The target is the Activator of Hsp90 ATPase homologue 1/2-like C-terminal domain-containing protein from Actinomycetes.

Target sequence: MDEPLRPVGDRWALRFERRFAHPPEKVWRAITEPEHLSRWYPFPATELDPRVGGTIRFSDGESAELQAEITEFLPPKVFAFREYDEETGTHELRIELHPDDDGCRMVFTHTFADKTWAAQTETGWMHCLDALTRALDESV

Starting minibinder sequence: MIPAYYAEFGIKKLNKEELKEILKKFAENDKKEAKEKFIELLEKKGVKTEVEKRFIAFLKDSAPEEAQQLAAKALKKLIKKLQ

Folding the sequences together gives this model.
């Protein structure tokens, strides 16, 4: 299940677990294709280069643009990337998909050095993962 | 990360004076009441996109102290941006 903020070496981690009534391949598209990712990720995705070292680009369609670098890409099992924030430094996100009967169990881990915003980040991911569930349930 | 995205929403909807007034309410009033006023002000500015709706839902579920910290972050970023 979800785990509260925990130390991991000299860093911190938030861990979320969700079960979806959808096969791993469908969940994989929802987390790696920009149009699907945009339905649940905090910022709209415009591009995703599906390889280790590839860039994910996010944009609000105005002046705000963000980038992440893909660090693991093992379809349909593991997708990981890192983002840099000027205030809080490097953030690493890792998504594992495990087949679970006819569905999929997802483990979502966010690891970071600066815990200043951890409580807000935890609440925010809970809302995003609820949006992911809705997006999966609404799609074919 | 997520707080940075939400602080940008606050800057987009509220000016410096509005953010200062909200933070004054957090300092002087019941924090739950101040949070409700913060949400009401944001809603009056318009909530149209799915991202904006999720931010409002997030604020409603947040502890009052968490909402206070986001308002403070938004004001700090807005002041830095105006310099």
């Amino acid at each position: 299940m979800d785990e509260p903020l925990r130390p991991v070496g000299d860093r911190w981690a938030l861990r979320f677990e969700r079960r979806f009534a959808h096969p791993p391949e469908k969940v994989w598209r929802a987390i790696t294709e920009p149009e699907h990712l945009s339905r649940w990720y905090p910022f709209p995705a415009t591009e995703l280069d599906p390889r280790v070292g590839g860039t994910i680009r996010f944009s609000d369609g105005e002046s705000a643009e963000l980038q992440a670098e893909i660090t693991e890409f093992l379809p349909p099992k593991v997708f990981a990337f890192r983002e840099y924030d000027e205030e809080t430094g490097t953030h690493e996100l890792r998504i594992e998909l495990h087949p679970d009967d006819d569905g999929c169990r997802m483990v979502f881990t966010h690891t970071f050095a600066d815990k200043t915003w951890a409580a807000q980040t935890e609440t925010g991911w809970m809302h995003c993962l609820d949006a992911l569930t809705r997006a999966l349930d609404e799609s074919v | 990360m997520i707080p940075a995205y939400y602080a940008e929403f606050g800057i987009k909807k509220l000016n410096k004076e509005e953010l200062k007034e909200i933070l004054k309410k957090f300092a002087e009033n019941d924090k739950k009441e101040a949070k409700e006023k913060f949400i009401e002000l944001l809603e009056k500015k318009g909530v149209k996109t799915e991202v904006e709706k999720r931010f409002i839902a997030f604020l409603k579920d947040s502890a009052p102290e968490e909402a206070q910290q986001l308002a403070a972050k938004a004001l700090k970023k807005l002041i830095k941006k105006l310099q």

None of these binders has been made or tested; the structures and binding effects are all predictions.

Trial 1 applies Tyr6→Arg + Arg54→Leu to the starting binder, our first incumbent, or best design so far. Binder Tyr6 has no steady target contact, while Arg54 lies against target Trp40 and hydrogen-bonds to its backbone. When the pair is modeled, the complex is greatly destabilized. The variant cannot be placed reliably on the target, so there are no new contacts to interpret.

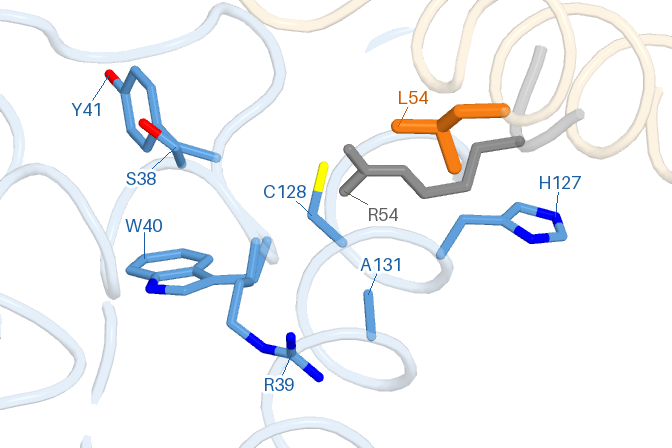
Arg54→Leu overlaid on the starting pose near target Trp40 and His127, with the old side chain gray, the new one orange and target residues blue. These views use one predicted model apiece and draw its polar contacts as dashes; the text follows the consensus of the predictions, so the two can differ.

Trial 2, Arg54→Ile + Glu66→Leu, replaces the same arginine and a glutamate that touches target Gln120. The variant is predicted to be strongly affinity-lowering. Again no dependable pose emerges. The shared loss of Arg54 makes it a suspect, though neither trial isolates it.

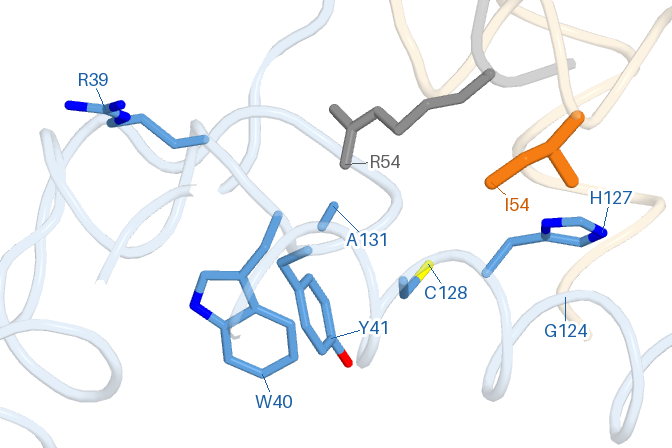
Arg54→Ile near target Arg39, Trp40 and Tyr41.

Trial 3 is Phe9→Tyr + Asn15→Ser + Phe58→Trp. Of the old residues, only Phe58 steadily touches the target, at Gln120, Thr123 and Gly124. We'd expect much stronger binding than the incumbent's, and this variant takes over. Trp58 hydrogen-bonds to the backbone of target Gln120, Tyr9 meets target Phe43, and Ser15 has no steady partner. Tryptophan's ring NH, which phenylalanine lacks, may help, but the credit belongs to the set.

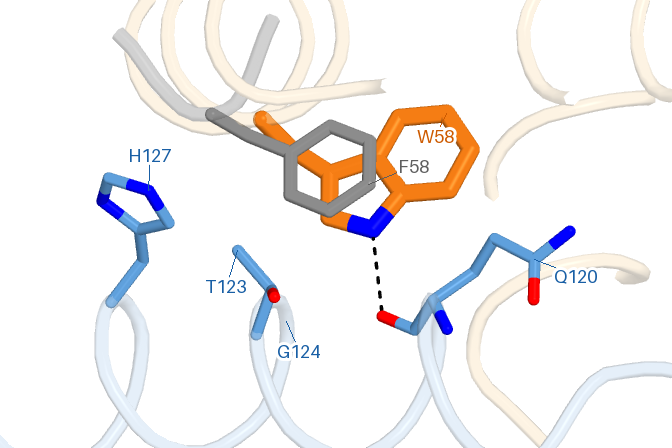
Phe58→Trp beside target Gln120, Thr123, Gly124 and His127.

Trial 4 is Met1→Ser + Lys73→Leu. Met1 touches target Asp85 and His91, and its backbone bonds to target Glu83; Lys73 salt-bridges target Asp85 and Glu87 and rests on target Trp117. Modeling the pair stabilizes the complex, so both changes carry forward. Ser1 keeps the backbone bond and adds a hydrogen bond to target Thr88. Leu73 lies against Glu87 and Trp117, while binder Lys77 picks up Asp85, perhaps compensating for the lost lysine.

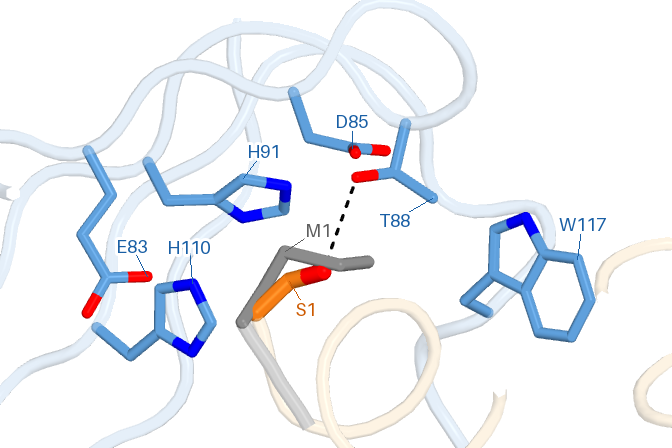
Met1→Ser among target Glu83, Asp85, Thr88 and His91.

Trial 5 is Tyr6→Gln + Leu73→Pro. In the incumbent, Tyr6 touches target Pro42, and Leu73 touches target Glu87 and Trp117. The variant is computed to be sharply affinity-lowering, with no trustworthy pose. Proline lacks the backbone NH that a helix relies on and may disrupt this one, although losing Tyr6 could also matter.

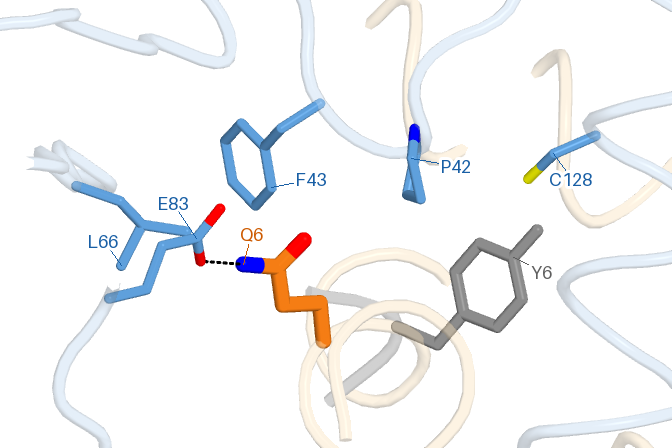
Tyr6→Gln near target Pro42 and Phe43.

Trial 6, Ile2→Glu, alters a residue in the binder's first helix that nestles among target Pro42, Thr121, Gly124 and Trp125. We'd expect far weaker binding than the incumbent's. Glutamate keeps those neighbors, while binder Ser1 loses its bond to target Thr88. The likely cost is burying a charge in a largely nonpolar pocket.

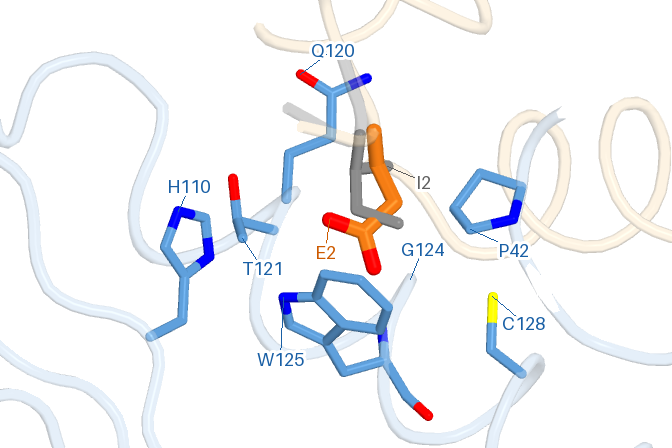
Ile2→Glu among target Pro42, Thr121, Gly124 and Trp125.

Trial 7, Lys77→Arg, replaces a lysine in the binder's fifth helix that salt-bridges target Asp85 and Glu87. When this is modeled, the complex is destabilized, and lysine stays. Arginine forms the same bridges, so the contacts do not explain the difference.

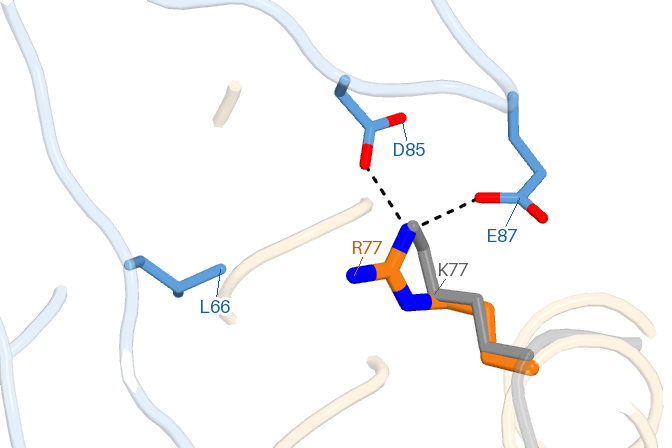
Lys77→Arg beside target Asp85 and Glu87.

Trial 8, Tyr6→Glu + Tyr9→Pro, replaces rings that rest on target Pro42 and Phe43, respectively. The prediction marks this variant as strongly affinity-lowering, and its position on the target is uncertain. Proline may distort the first helix just as both aromatic contacts are removed.

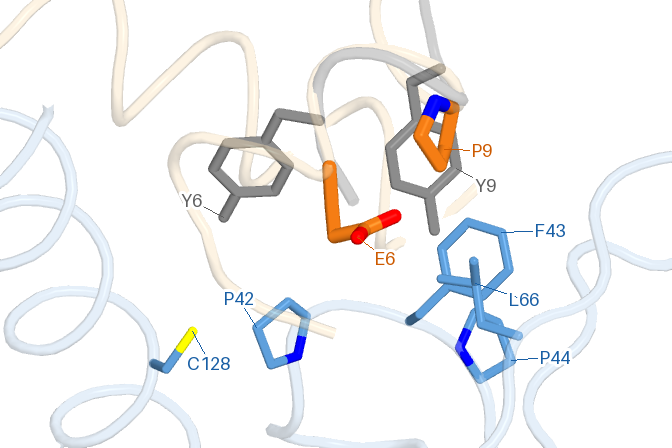
Tyr6→Glu + Tyr9→Pro near target Pro42, Phe43 and Pro44.

Trial 9 is Glu8→Asp + Ala57→Leu + Leu73→Tyr. Glu8 touches target Phe43 and Ala64, Ala57 grazes target His127, and Leu73 sits on target Glu87 and Trp117. Expected binding is much weaker than the incumbent's. Leu57 reaches His127 and Tyr73 hydrogen-bonds to target Asp85, but Asp8 only brushes target Leu66, and binder Ser1, Ile2 and Ala4 lose contacts. Losses at the binder's N-terminal end may outweigh the gains.

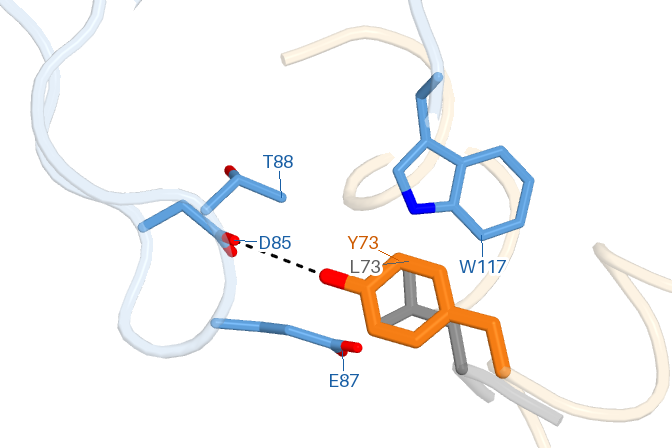
Leu73→Tyr near target Asp85, Glu87 and Trp117.

Trial 10 is Tyr9→Phe + Lys12→Arg + Leu73→Arg. Tyr9 touches target Phe43, Lys12 target Glu62, and Leu73 target Glu87 and Trp117. With these changes modeled, the complex is destabilized. Arg12 salt-bridges target Asp60, and Arg73 target Asp85 and Glu87, yet Phe9 merely skims target Pro42 and binder Ser1, Ala4 and Tyr5 lose contacts. Salt bridges compete with water and may not repay that loosening.

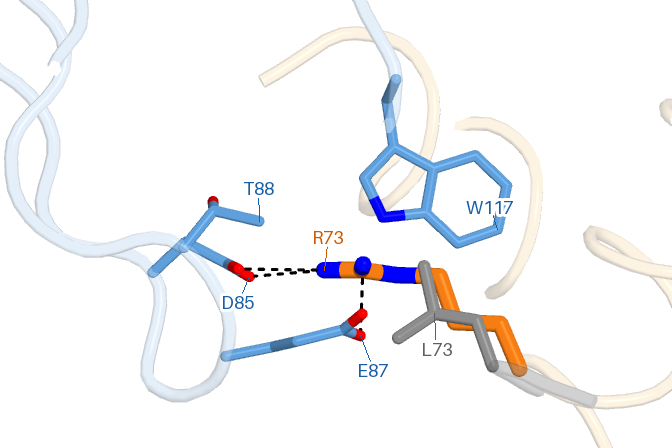
Leu73→Arg near target Asp85, Glu87 and Trp117.

Trial 11 is Arg54→Gln alone. From the binder's fourth helix, Arg54 now hydrogen-bonds to the target backbone at Arg39, Trp40 and Tyr41 and lies against target Trp40, His127 and Ala131. The variant is predicted to be affinity-lowering. Glutamine retains only the Arg39 bond and the Ala131 contact, suggesting that this site rewards arginine's reach and multiple hydrogen-bond donors.

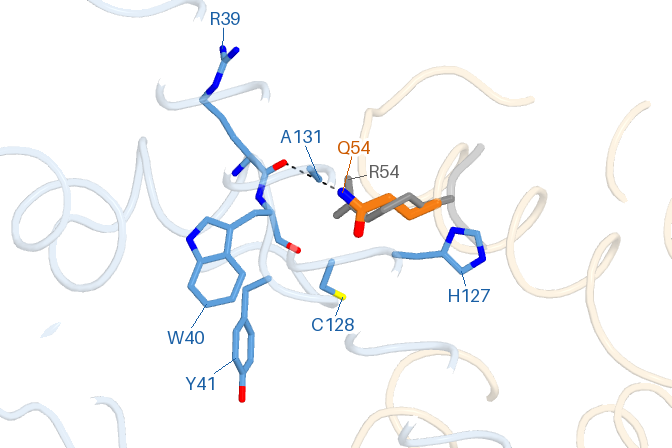
Arg54→Gln beside target Arg39, Trp40, Tyr41 and Ala131.

Trial 12, Val51→Asn, changes a fourth-helix residue in glancing contact with target Ser38, Tyr41 and Pro42. We'd expect stronger binding than the incumbent's, and the change is kept. Asn51 hydrogen-bonds to the backbone of Ser38. Its amide probably suits this exposed backbone, to which valine's side chain cannot bond.

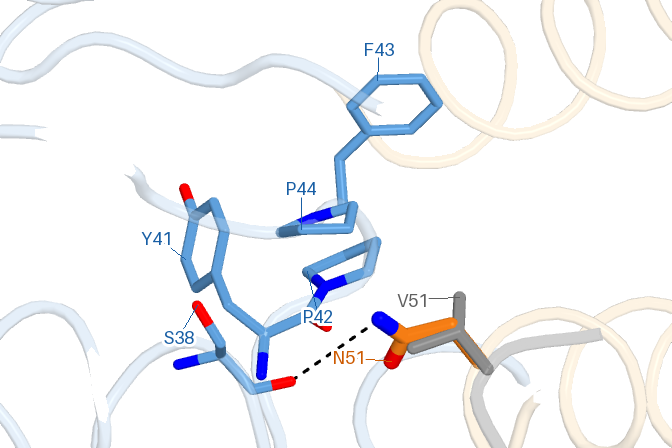
Val51→Asn near target Ser38, Tyr41 and Pro42.

Trial 13 is Ser15→Asn + Arg54→Tyr. Ser15 sits in a loop without a steady target partner; Arg54 holds the target backbone from Arg39 to Tyr41, close to the like charge of target Arg134. The modeled complex is greatly destabilized. Asn15 stays unengaged, and Tyr54 only touches target Ala131. Losing the backbone bonds probably costs more than any relief from repulsion.

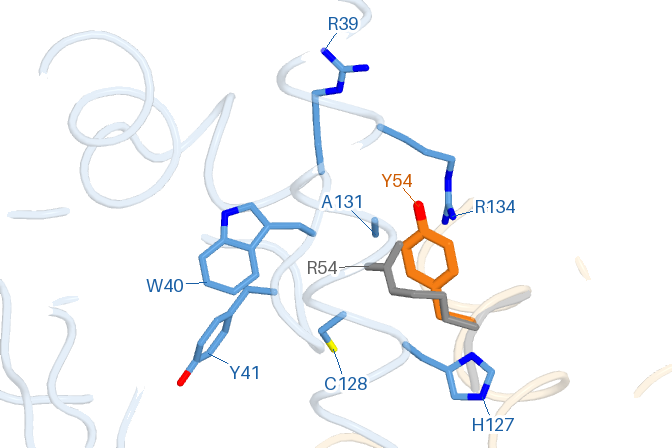
Arg54→Tyr near target Trp40, Ala131 and Arg134.

Trial 14, Ser62→Ile, changes a binder loop residue with no lasting target contact. The variant is computed to be affinity-enhancing and becomes the incumbent. Ile62 settles against target Gln120 and Thr123, and binder Asp61 also meets Thr123. The larger nonpolar side chain seems to extend the patch covered by binder Trp58.

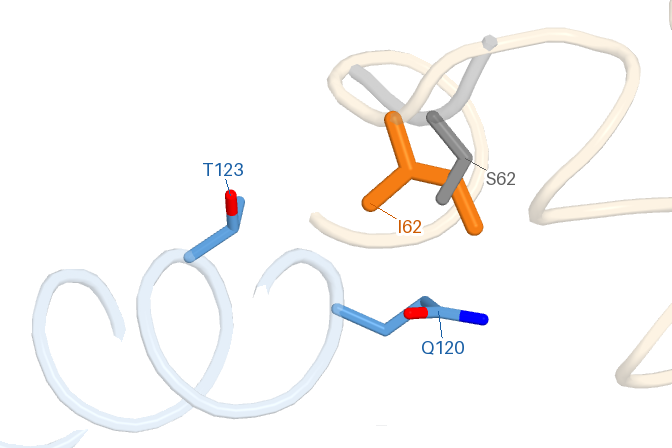
Ser62→Ile beside target Gln120 and Thr123.

Trial 15 is Tyr6→Trp + Glu66→Gln + Lys77→Ala. Tyr6 touches target Pro42, Glu66 touches target Gln120, and Lys77 bridges target Asp85 and Glu87. We'd expect binding far weaker than the incumbent's. Trp6 bonds to the Pro42 backbone and reaches target Gly124 and Cys128, and Gln66 keeps its neighbor. However, Ala77 disengages and binder Asn51 loses its bond to target Ser38, either of which could contribute.

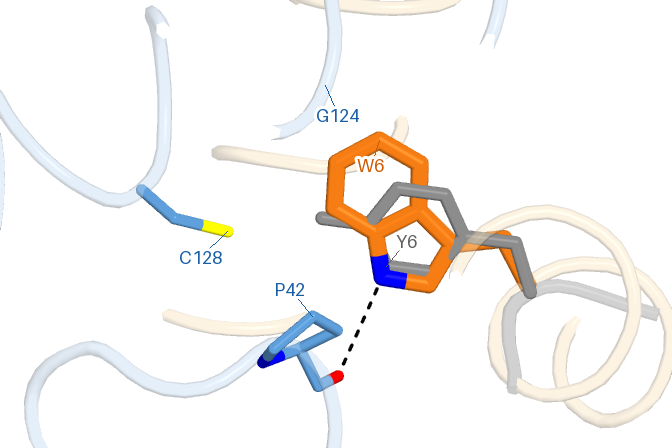
Tyr6→Trp near target Pro42, Gly124 and Cys128.

Trial 16, Ile2→Val, returns to the pocket formed by target Pro42, Thr121, Gly124 and Trp125. When it is modeled, the complex is about as stable as before, and isoleucine stays. Valine touches only Thr121 and Trp125. Set beside the glutamate result, this suggests that nonpolar character matters more here than exact size.

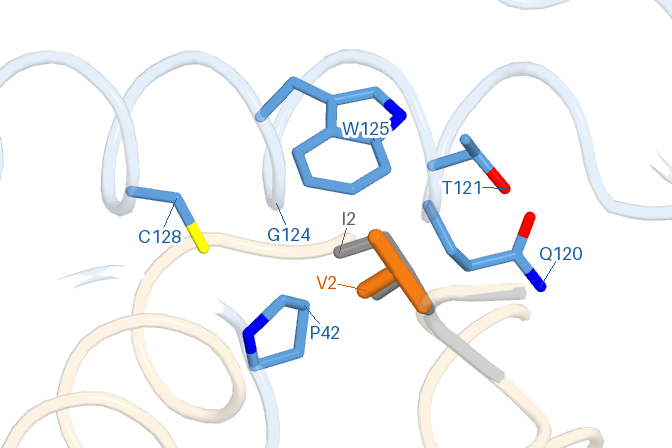
Ile2→Val among target Pro42, Thr121, Gly124 and Trp125.

Trial 17 is Glu8→Ser + Glu66→Ala + Lys76→Asp. Glu8 lies against target Phe43 and Ala64, Glu66 against target Gln120, and Lys76 against target Glu87. The variant is predicted to be strongly affinity-lowering. Ser8 keeps only Phe43, Ala66 still meets Gln120, and Asp76 disengages; binder Asp61, Ile62 and Gln69 also lose contacts. Repulsion between Asp76 and Glu87 is plausible, but cannot be separated from the thinner packing.

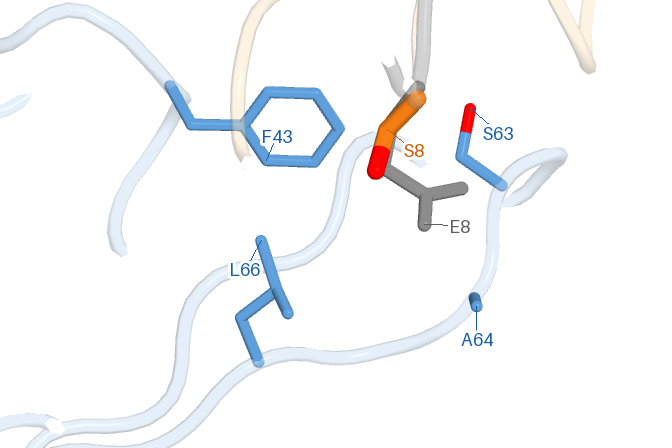
Glu8→Ser near target Phe43 and Ala64.

Trial 18, Leu70→Met, alters a fifth-helix residue that just brushes target Trp117. We'd expect binding on par with the incumbent's, so leucine remains. Met70 lies against target Trp117 and Gln120, but the cost of ordering its flexible side chain may cancel the extra contact.

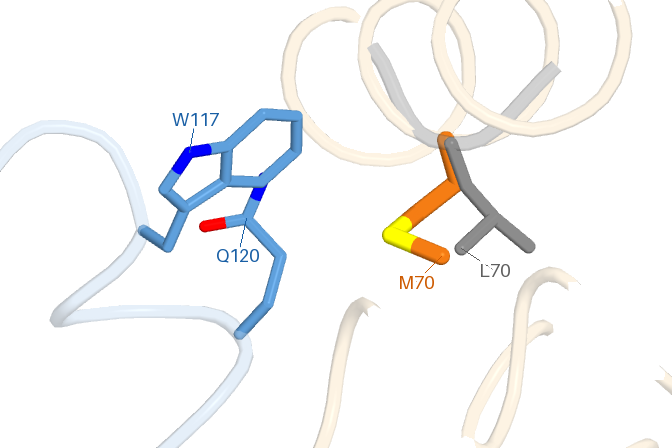
Leu70→Met beside target Trp117 and Gln120.

The best design overall is that of trial 14, with predicted binding far stronger than the start's. It carries Met1→Ser + Phe9→Tyr + Asn15→Ser + Val51→Asn + Phe58→Trp + Ser62→Ile + Lys73→Leu.

Final sequence: SIPAYYAEYGIKKLSKEELKEILKKFAENDKKEAKEKFIELLEKKGVKTENEKRFIAWLKDIAPEEAQQLAALALKKLIKKLQ

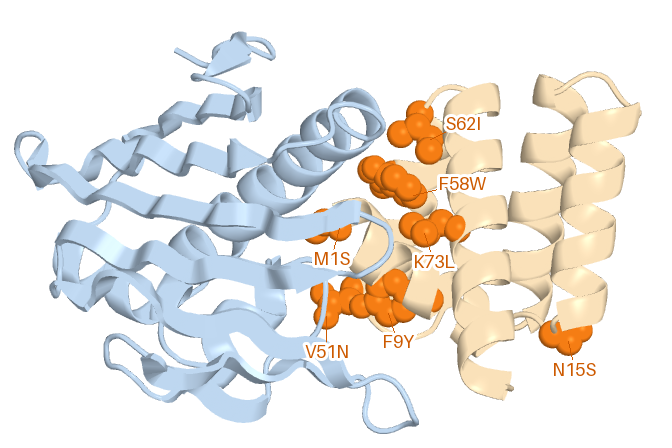
The final complex, with the target pale blue, the binder pale orange and side chains that differ from the start as orange spheres.

Against this target, the predictions favor nonpolar packing combined with hydrogen bonds to exposed backbone. Single changes give the clearest guidance: isoleucine or valine at binder position 2 for the pocket at target Trp125, binder Asn51 and Arg54 for the target backbone from Ser38 to Tyr41, binder Ile62 against target Gln120 and Thr123, and lysine over arginine at binder position 77 for target Asp85 and Glu87.

Grouped changes support, less directly, a small polar serine at binder position 1, aromatic tyrosine at 9 and tryptophan at 58, and nonpolar leucine at 73. Binder Tyr5 is also closely surrounded by the target, but is never varied.

The predictions disfavor a negative charge at binder position 2, replacing binder Arg54 and, probably, proline within the contacting helices. They also caution against adding bulk or salt bridges at the expense of the contacts that already hold the binder in place.